Student: The target is a cyclic nucleotide-binding domain-containing protein from Bacillota, possibly just one domain of it: MKVSFLLETALFQGIAPQELETLLPRLRMHKEQFSKGAVIYHAGERIRELGIVVSGRIQIETYDLWGNRSVLDSIGPKTIFAETYACLPDEVMLVTVSASEDSEVYFLDAHAMIKAASTHPALIQNLLTLTAQKNLNLSRRIFHTSAKTIRARLQSYLSFEATRQHSNDFYLPFNRQQLADYLSVDRSALSNELSKMQKEGYLKIHKNHVIFHKK
The starting minibinder is: GKKKKEVKFTITVDYEDGGELKRLEIEVEVEIEVDDDDDDKVKIVLKARAKPNSDFAKNFLKNRISLLLLFSFAKELKFFVGDEEETFKIN

Folding the sequences together gives this model.
Amino acid sequence: MKVSFLLETALFQGIAPQELETLLPRLRMHKEQFSKGAVIYHAGERIRELGIVVSGRIQIETYDLWGNRSVLDSIGPKTIFAETYACLPDEVMLVTVSASEDSEVYFLDAHAMIKAASTHPALIQNLLTLTAQKNLNLSRRIFHTSAKTIRARLQSYLSFEATRQHSNDFYLPFNRQQLADYLSVDRSALSNELSKMQKEGYLKIHKNHVIFHKK
Amino acid sequence: GKKKKEVKFTITVDYEDGGELKRLEIEVEVEIEVDDDDDDKVKIVLKARAKPNSDFAKNFLKNRISLLLLFSFAKELKFFVGDEEETFKIN
Repeated sequence: MKVSFLLETALFQGIAPQELETLLPRLRMHKEQFSKGAVIYHAGERIRELGIVVSGRIQIETYDLWGNRSVLDSIGPKTIFAETYACLPDEVMLVTVSASEDSEVYFLDAHAMIKAASTHPALIQNLLTLTAQKNLNLSRRIFHTSAKTIRARLQSYLSFEATRQHSNDFYLPFNRQQLADYLSVDRSALSNELSKMQKEGYLKIHKNHVIFHKK
Repeated sequence: GKKKKEVKFTITVDYEDGGELKRLEIEVEVEIEVDDDDDDKVKIVLKARAKPNSDFAKNFLKNRISLLLLFSFAKELKFFVGDEEETFKIN
């Protein structure tokens, strides 16, 4: 495990390098690589390890009884995933976790991390900060999907991203299908609405690059 | 005996409401108790207070998914929106 990488993650913020070196063996960490499309955790599993993305991209998704897919989140390097289920080993996963790109992941034992927090309270602070931010993202998705029309959902989401990224010129964390899944709209209807909004001067869009104009 | 440690910190979250950027502050106090006789027994009590008092703050703290993420290793969560206290116990 690379200490220098871990020191750049929010999970280990406030922990000195020498302190992290003595802490790491207690966390029972290991690494694993996943090819694009590989499933890391299936819905229905009980798990004990949370993941830290070293490289690549991890996608959180759900499937209904008819196989319809919804994307809940897309996670890049230095961010954690599956921490809630790893800390609740009696709960089954309600989501599937997969690599949307070739990815490398460090895994750590959640119970060991909780024990280590008694002597390293920064771990609790960092974990709670990270999970609160994730809960806010889930709440934002619910908020955006409450709008009645595709345009209203798009305007809500794009306005929020512009505010969050402090820019009207930004990259979406989603491809078109993922965005449609996130907003709970049909992909072709989404593409048509984006085209209309572009013609009307509300935005310019190319792939996942957006220049948003509130007019 | 038992050893106790208390940690206090604030989490800040910026969000949009009605086209305005607003801030949610979550003051957190964590009490960690470790049993000297059994290192596997860790008791965590978490108190969280959101400011400002708003429907968004209340819904954020009451959202079951959000509570599960905050509770992942706590035995008890107390949370406050303004002066209103709600307690949720795990187990």

Tutor: Every structure and outcome here is a prediction, unconfirmed by experiment.

Student: What happens with I to K at position 11 and S to V at position 72 of the binder?

Tutor: The candidate is a poorer predicted binder. One edit adds charge to the first strand, and the other removes a loop hydroxyl. Neither design docks convincingly, so contacts cannot explain the difference. The start remains the current lead.

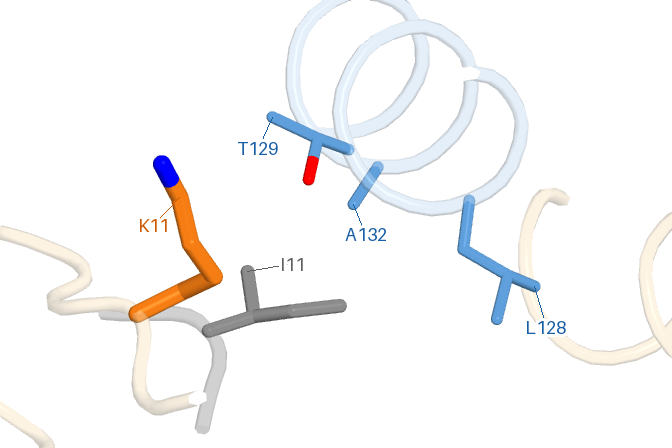
I to K at position 11 near target L128, T129 and A132, with the old side chain gray, the new one orange and target residues blue. These views use one predicted model apiece and draw its polar contacts as dashes; the discussion ignores those that don't recur across predictions.

Student: And F to L at position 60?

Tutor: Predicted binding is stronger, and this becomes the current lead. The binder now settles into a credible position, with L60 on its helix resting against target L136. A smaller, flexible hydrophobic side chain may fit that helical surface more easily than a rigid ring.

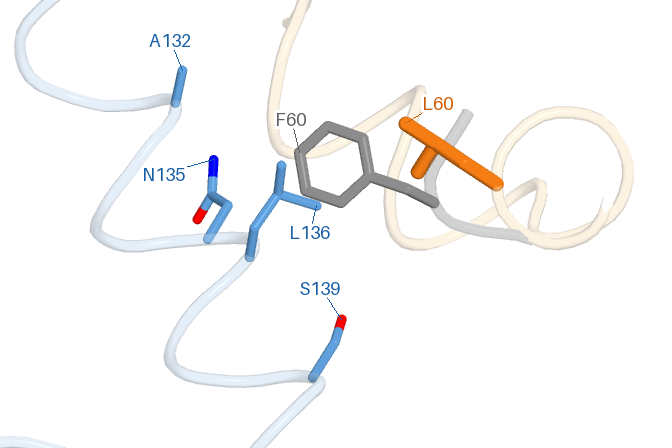
F to L at position 60, with target A132, N135, L136 and S139.

Student: What about E to I at position 16?

Tutor: It is inferior by the score and is dropped. E16, on the first strand, grazes target R140, while the I16 variant cannot be placed reliably. Losing a negative charge near arginine may matter, though the contact is tenuous.

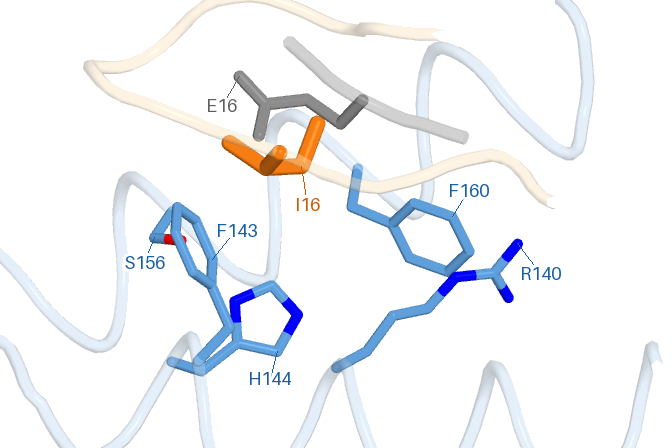
E to I at position 16, with target R140, F143, H144, S156 and F160.

Student: How does L to Q at position 67 fare?

Tutor: It is computed to be unfavorable, so L67 stays. The leucine has no consistent target partner, yet docking becomes uncertain with glutamine. Contacts don't explain this; perhaps leucine helps hold the binder's helix in place.

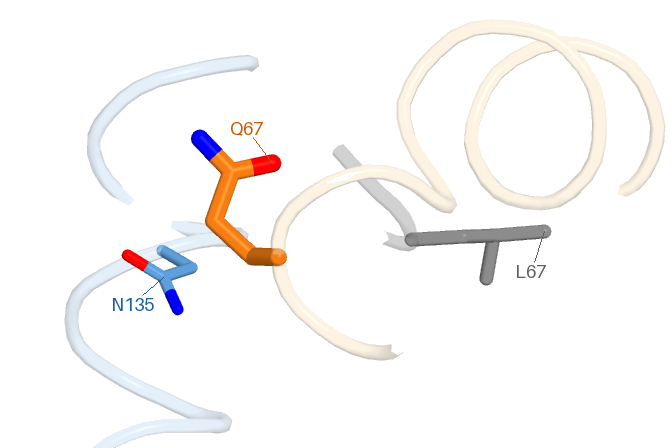
L to Q at position 67 near target N135, with the variant overlaid on the earlier pose.

Student: Suppose we combine F to L at position 9 with L to I at position 70.

Tutor: Predicted binding is about the same, and neither edit is kept. On the first strand, F9 touches target Q125 and L128, whereas L9 retains only L128. On the helix, L70 meets target L128 and A132; I70 meets A132, N135 and L136, and hydrogen-bonds through its backbone to T131. Binder K5, V7 and I11 gain contacts while V13 and D14 lose theirs, so gains and losses may cancel.

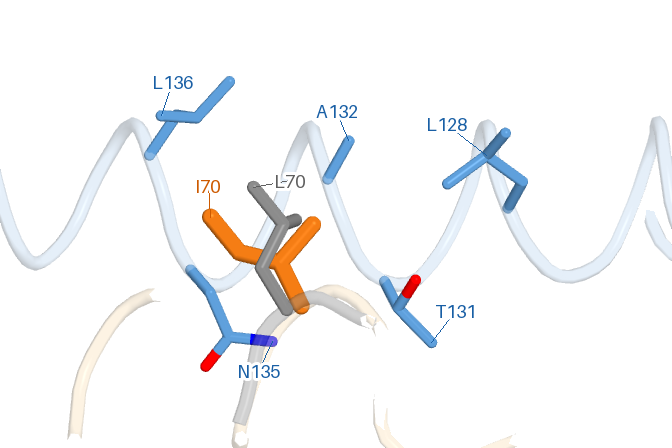
L to I at position 70, with target L128, T131, A132, N135 and L136 and the old binder overlaid on the new pose.

Student: What does T to K at position 12 do?

Tutor: Predicted binding weakens, and the current lead stands. T12 only brushes target Q133, and with lysine the binding mode is unresolved. Threonine's branched side chain suits strands, so the cost may lie within the binder.

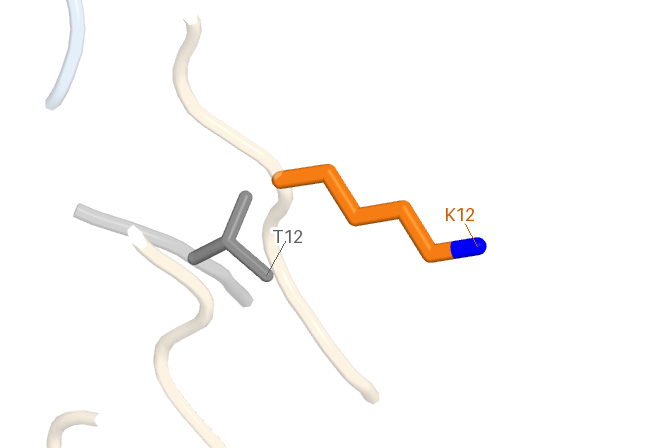
T to K at position 12, with no target residue near enough to draw.

Student: Now take F to H at position 9, V to M at position 42, F to M at position 56 and N to F at position 91.

Tutor: This candidate is a much poorer predicted binder and is discarded. In the current lead, F9 meets target Q125 and L128, loop residue V42 meets K115, helix residue F56 meets L136, and terminal N91 skims C87 and L88. No dependable arrangement survives. Replacing both phenylalanines could weaken hydrophobic packing, but no single edit can be blamed.

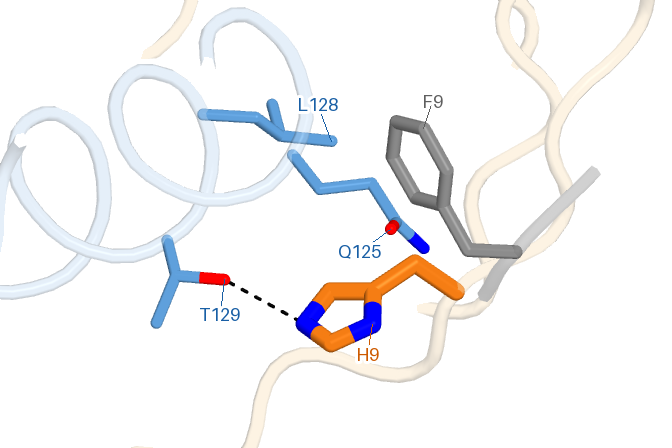
F to H at position 9, with target Q125, L128 and T129.

Student: And S to D at position 72 with F to L at position 73?

Tutor: The pair is far inferior by the score and is set aside. In this binder loop, S72 hydrogen-bonds to the backbone of target T84 and touches T84 and L88. F73 nestles among target C87, I124, L127 and L128. The variant lacks a well-defined placement. Leucine may underfill that hydrophobic pocket, though the aspartate could also contribute.

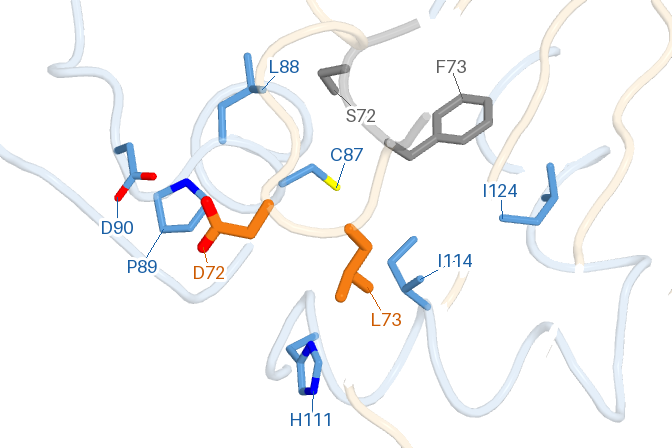
S to D at position 72 and F to L at position 73, overlaid on the earlier pose, with target C87, L88, P89, D90, H111, I114 and I124.

Student: What of L to F at position 69 with F to R at position 73?

Tutor: Predicted binding is much weaker, so neither is adopted. Helix residue L69 lies against target T84, and its backbone hydrogen-bonds to T84 and N135. With both edits, docking is unreliable. Putting arginine's charge in F73's greasy pocket is a plausible cause, but the bulkier F69 is not cleared.

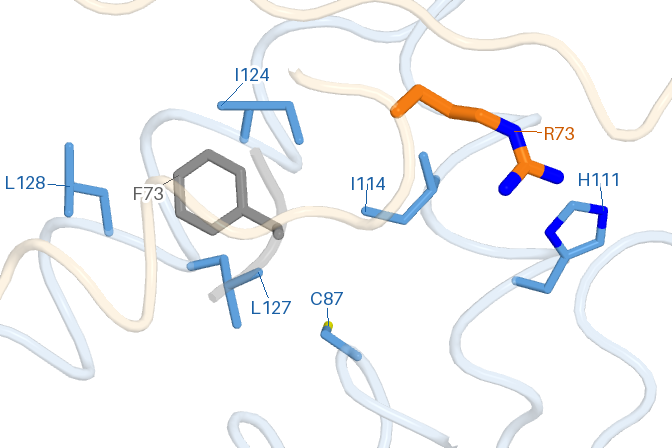
F to R at position 73, overlaid on the earlier pose, with target C87, H111, I114, I124, L127 and L128.

Student: How about V to Q at position 42?

Tutor: It is computed to be strongly unfavorable, and the current lead is unchanged. V42 leans on target K115, while the glutamine variant finds no convincing fit. In this arrangement, a compact nonpolar group may suit the contact better than a longer polar one.

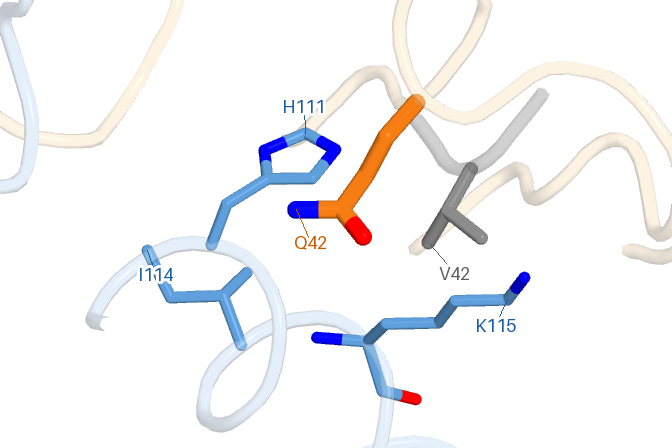
V to Q at position 42, with target H111, I114 and K115.

Student: What comes of Y to W at position 15, V to Q at position 42, R to Y at position 64 and S to D at position 72?

Tutor: Together they make a better predicted binder, which becomes the current lead. The binder shifts on the target. Y15 and R64 have no regular partners beforehand, but W15 reaches target L136, and Y64 lies against T131, A132 and N135, hydrogen-bonding to T131 and the backbone of L128. Q42 trades the K115 contact for a hydrogen bond to target I114's backbone. D72 leaves target T84 and L88 for P89.

Binder I11 also gains target A132, and F56 gains S139 and F143, while V13 and D14 give up contacts around A132 and Q133. The new aromatic contacts may support a placement that accommodates Q42 and D72, both seen in weaker candidates, but no edit can take the credit alone.

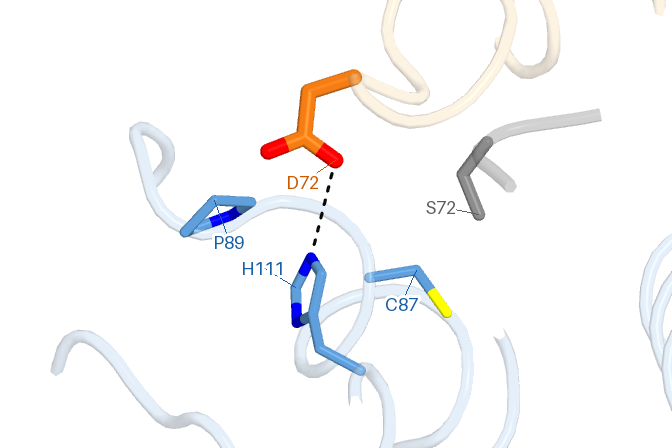
S to D at position 72, with target C87, P89 and H111 and the old binder overlaid on the new pose.

Student: And F to I at position 73?

Tutor: Predicted binding is far weaker, so F73 stays. Its ring now sits among target C87, I114 and I124, and isoleucine leaves the complex ill-defined. This edit stands alone, which suggests that the pocket needs the ring's size or flat shape as well as hydrophobicity.

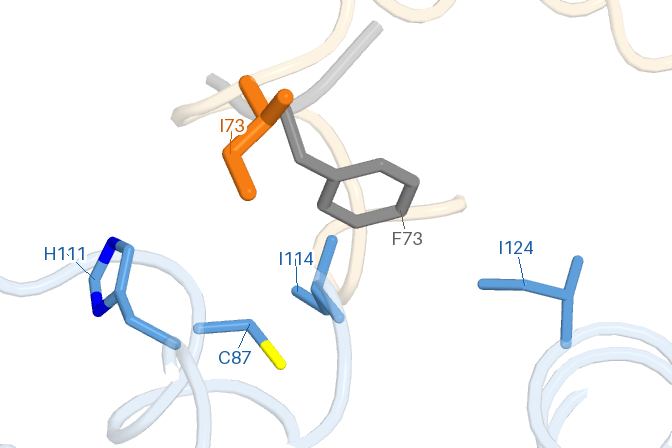
F to I at position 73, with target C87, H111, I114 and I124.

Student: What about L to S at position 70?

Tutor: The candidate is superior by the score and becomes the current lead. Since the shift, L70 only skims target L88 and E91; serine keeps a faint touch on L88. Binder Q42 gains a hydrogen bond to target K115's backbone. A small polar residue may suit this peripheral spot, though the local contacts explain little.

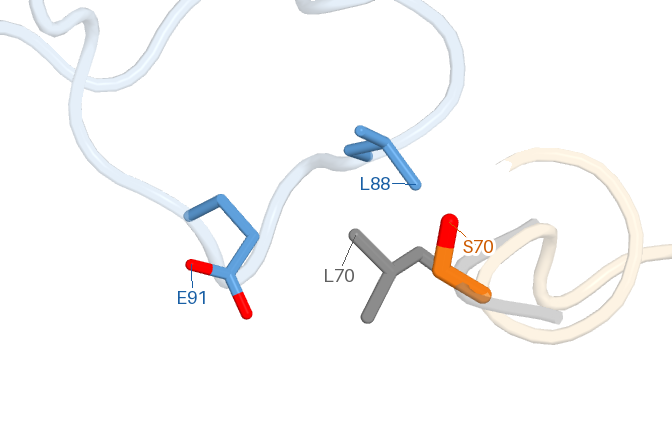
L to S at position 70, with target L88 and E91.

Student: How does L to P at position 67 turn out?

Tutor: It gives a much poorer predicted binder and is not kept. L67 now rests on target T84 and T131, and the proline variant has no trustworthy placement. Proline lacks the backbone hydrogen a helix needs and may distort it. Like glutamine earlier, it also removes leucine's hydrophobic bulk.

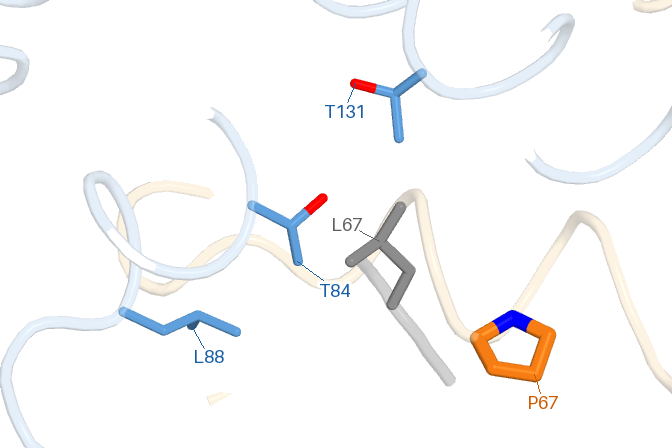
L to P at position 67, with target T84, L88 and T131.

Student: Consider F to Y at position 9 with L to E at position 21.

Tutor: That is computed to be very unfavorable, and both are dropped. F9 touches target Q125 and L128, while L21, on the second strand, has no consistent target contact. Docking becomes doubtful. The added hydroxyl may fit poorly beside target L128, or glutamate may unsettle the binder's sheet; this pair cannot tell us which.

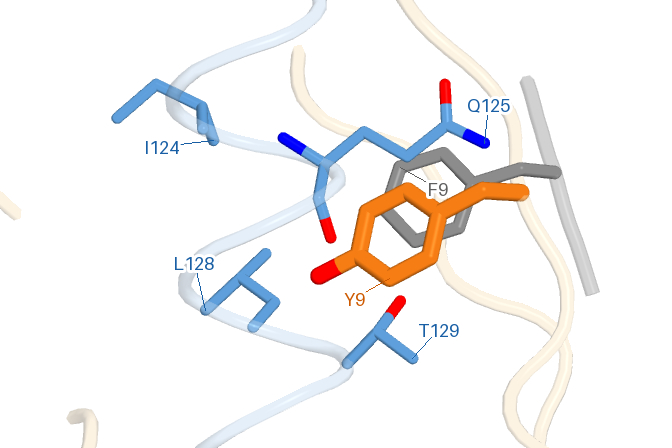
F to Y at position 9, overlaid on the earlier pose, with target I124, Q125, L128 and T129.

Student: What happens with K to S at position 5 and V to L at position 13?

Tutor: Predicted binding is stronger, making this the current lead. Both sit on the first strand. K5 grazes target S118 and T119, whereas S5 hydrogen-bonds to the backbone of S118. V13 touches only target L136, but the longer L13 also reaches A132 and Q133. Binder Q42 swaps its bond to K115's backbone for one to S118. Either edit, or both, could account for the gain.

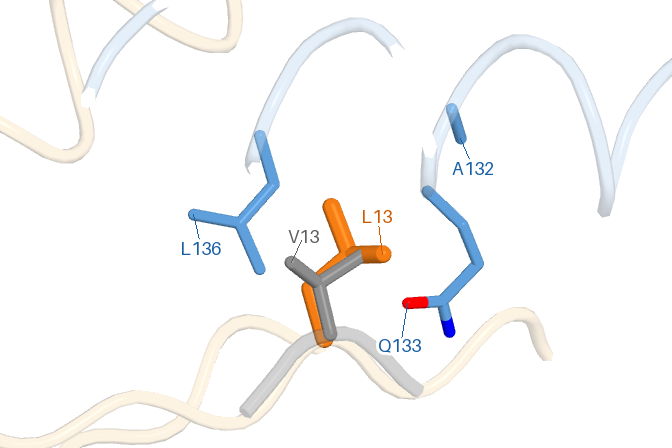
V to L at position 13, with target A132, Q133 and L136.

Student: And V to T at position 7 with A to V at position 74?

Tutor: This is a better predicted binder, and both edits are kept. Strand residue T7, similar in shape to valine, preserves the contact with target P121. Loop position 74 has no lasting target contact either way. Binder L46 newly meets target L128, hinting at a subtle repacking, but the edited residues' contacts don't explain the improvement.

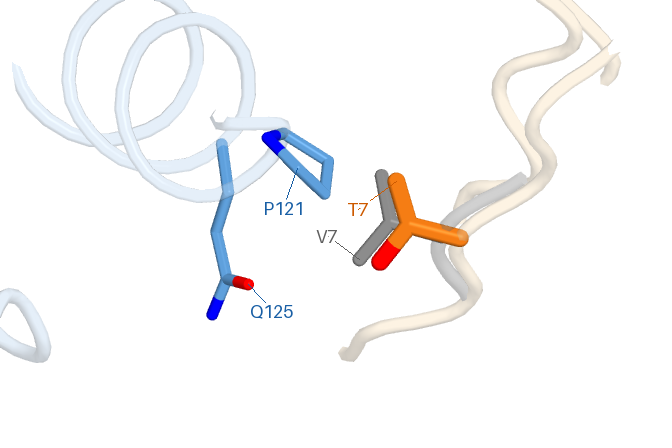
V to T at position 7, with target P121 and Q125.

Student: Which design is best overall?

Tutor: That candidate, which is far superior to the start by the score and has a confidently predicted interface: GKKKSETKFTITLDWEDGGELKRLEIEVEVEIEVDDDDDDKQKIVLKARAKPNSDFAKNLLKNYISLLLSFDFVKELKFFVGDEEETFKIN

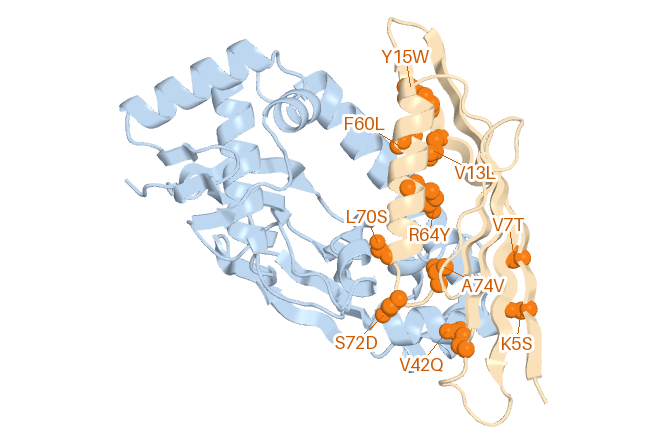
The final complex, with the target pale blue, the binder pale orange and side chains that differ from the start as orange spheres.

Student: So what does this target want from a binder?

Tutor: The predictions favor hydrophobic coverage of the target's helical surface from I124 to R140. Binder F9, I11, L13 and W15 line it from one strand, joined by V30 and L46, while the helix supplies F56, L60 and Y64. Leucine is preferred to phenylalanine at position 60. Binder L67 covers target T84, F71 covers C87 and L88, and F73 fills the pocket formed by C87, I114, I124 and L127.

Around the edges, the predictions favor polar partners: binder S5 and Q42 hydrogen-bond in the target's I114 to S118 stretch, D40 forms a salt bridge with target K115, and a small serine suits position 70. Q42 and D72 appear useful only in context.

They disfavor replacing the ring at position 73, glutamine or proline at 67, lysine at 12 and isoleucine at 16. More polar rings at position 9 also look risky, although they appear only alongside other edits.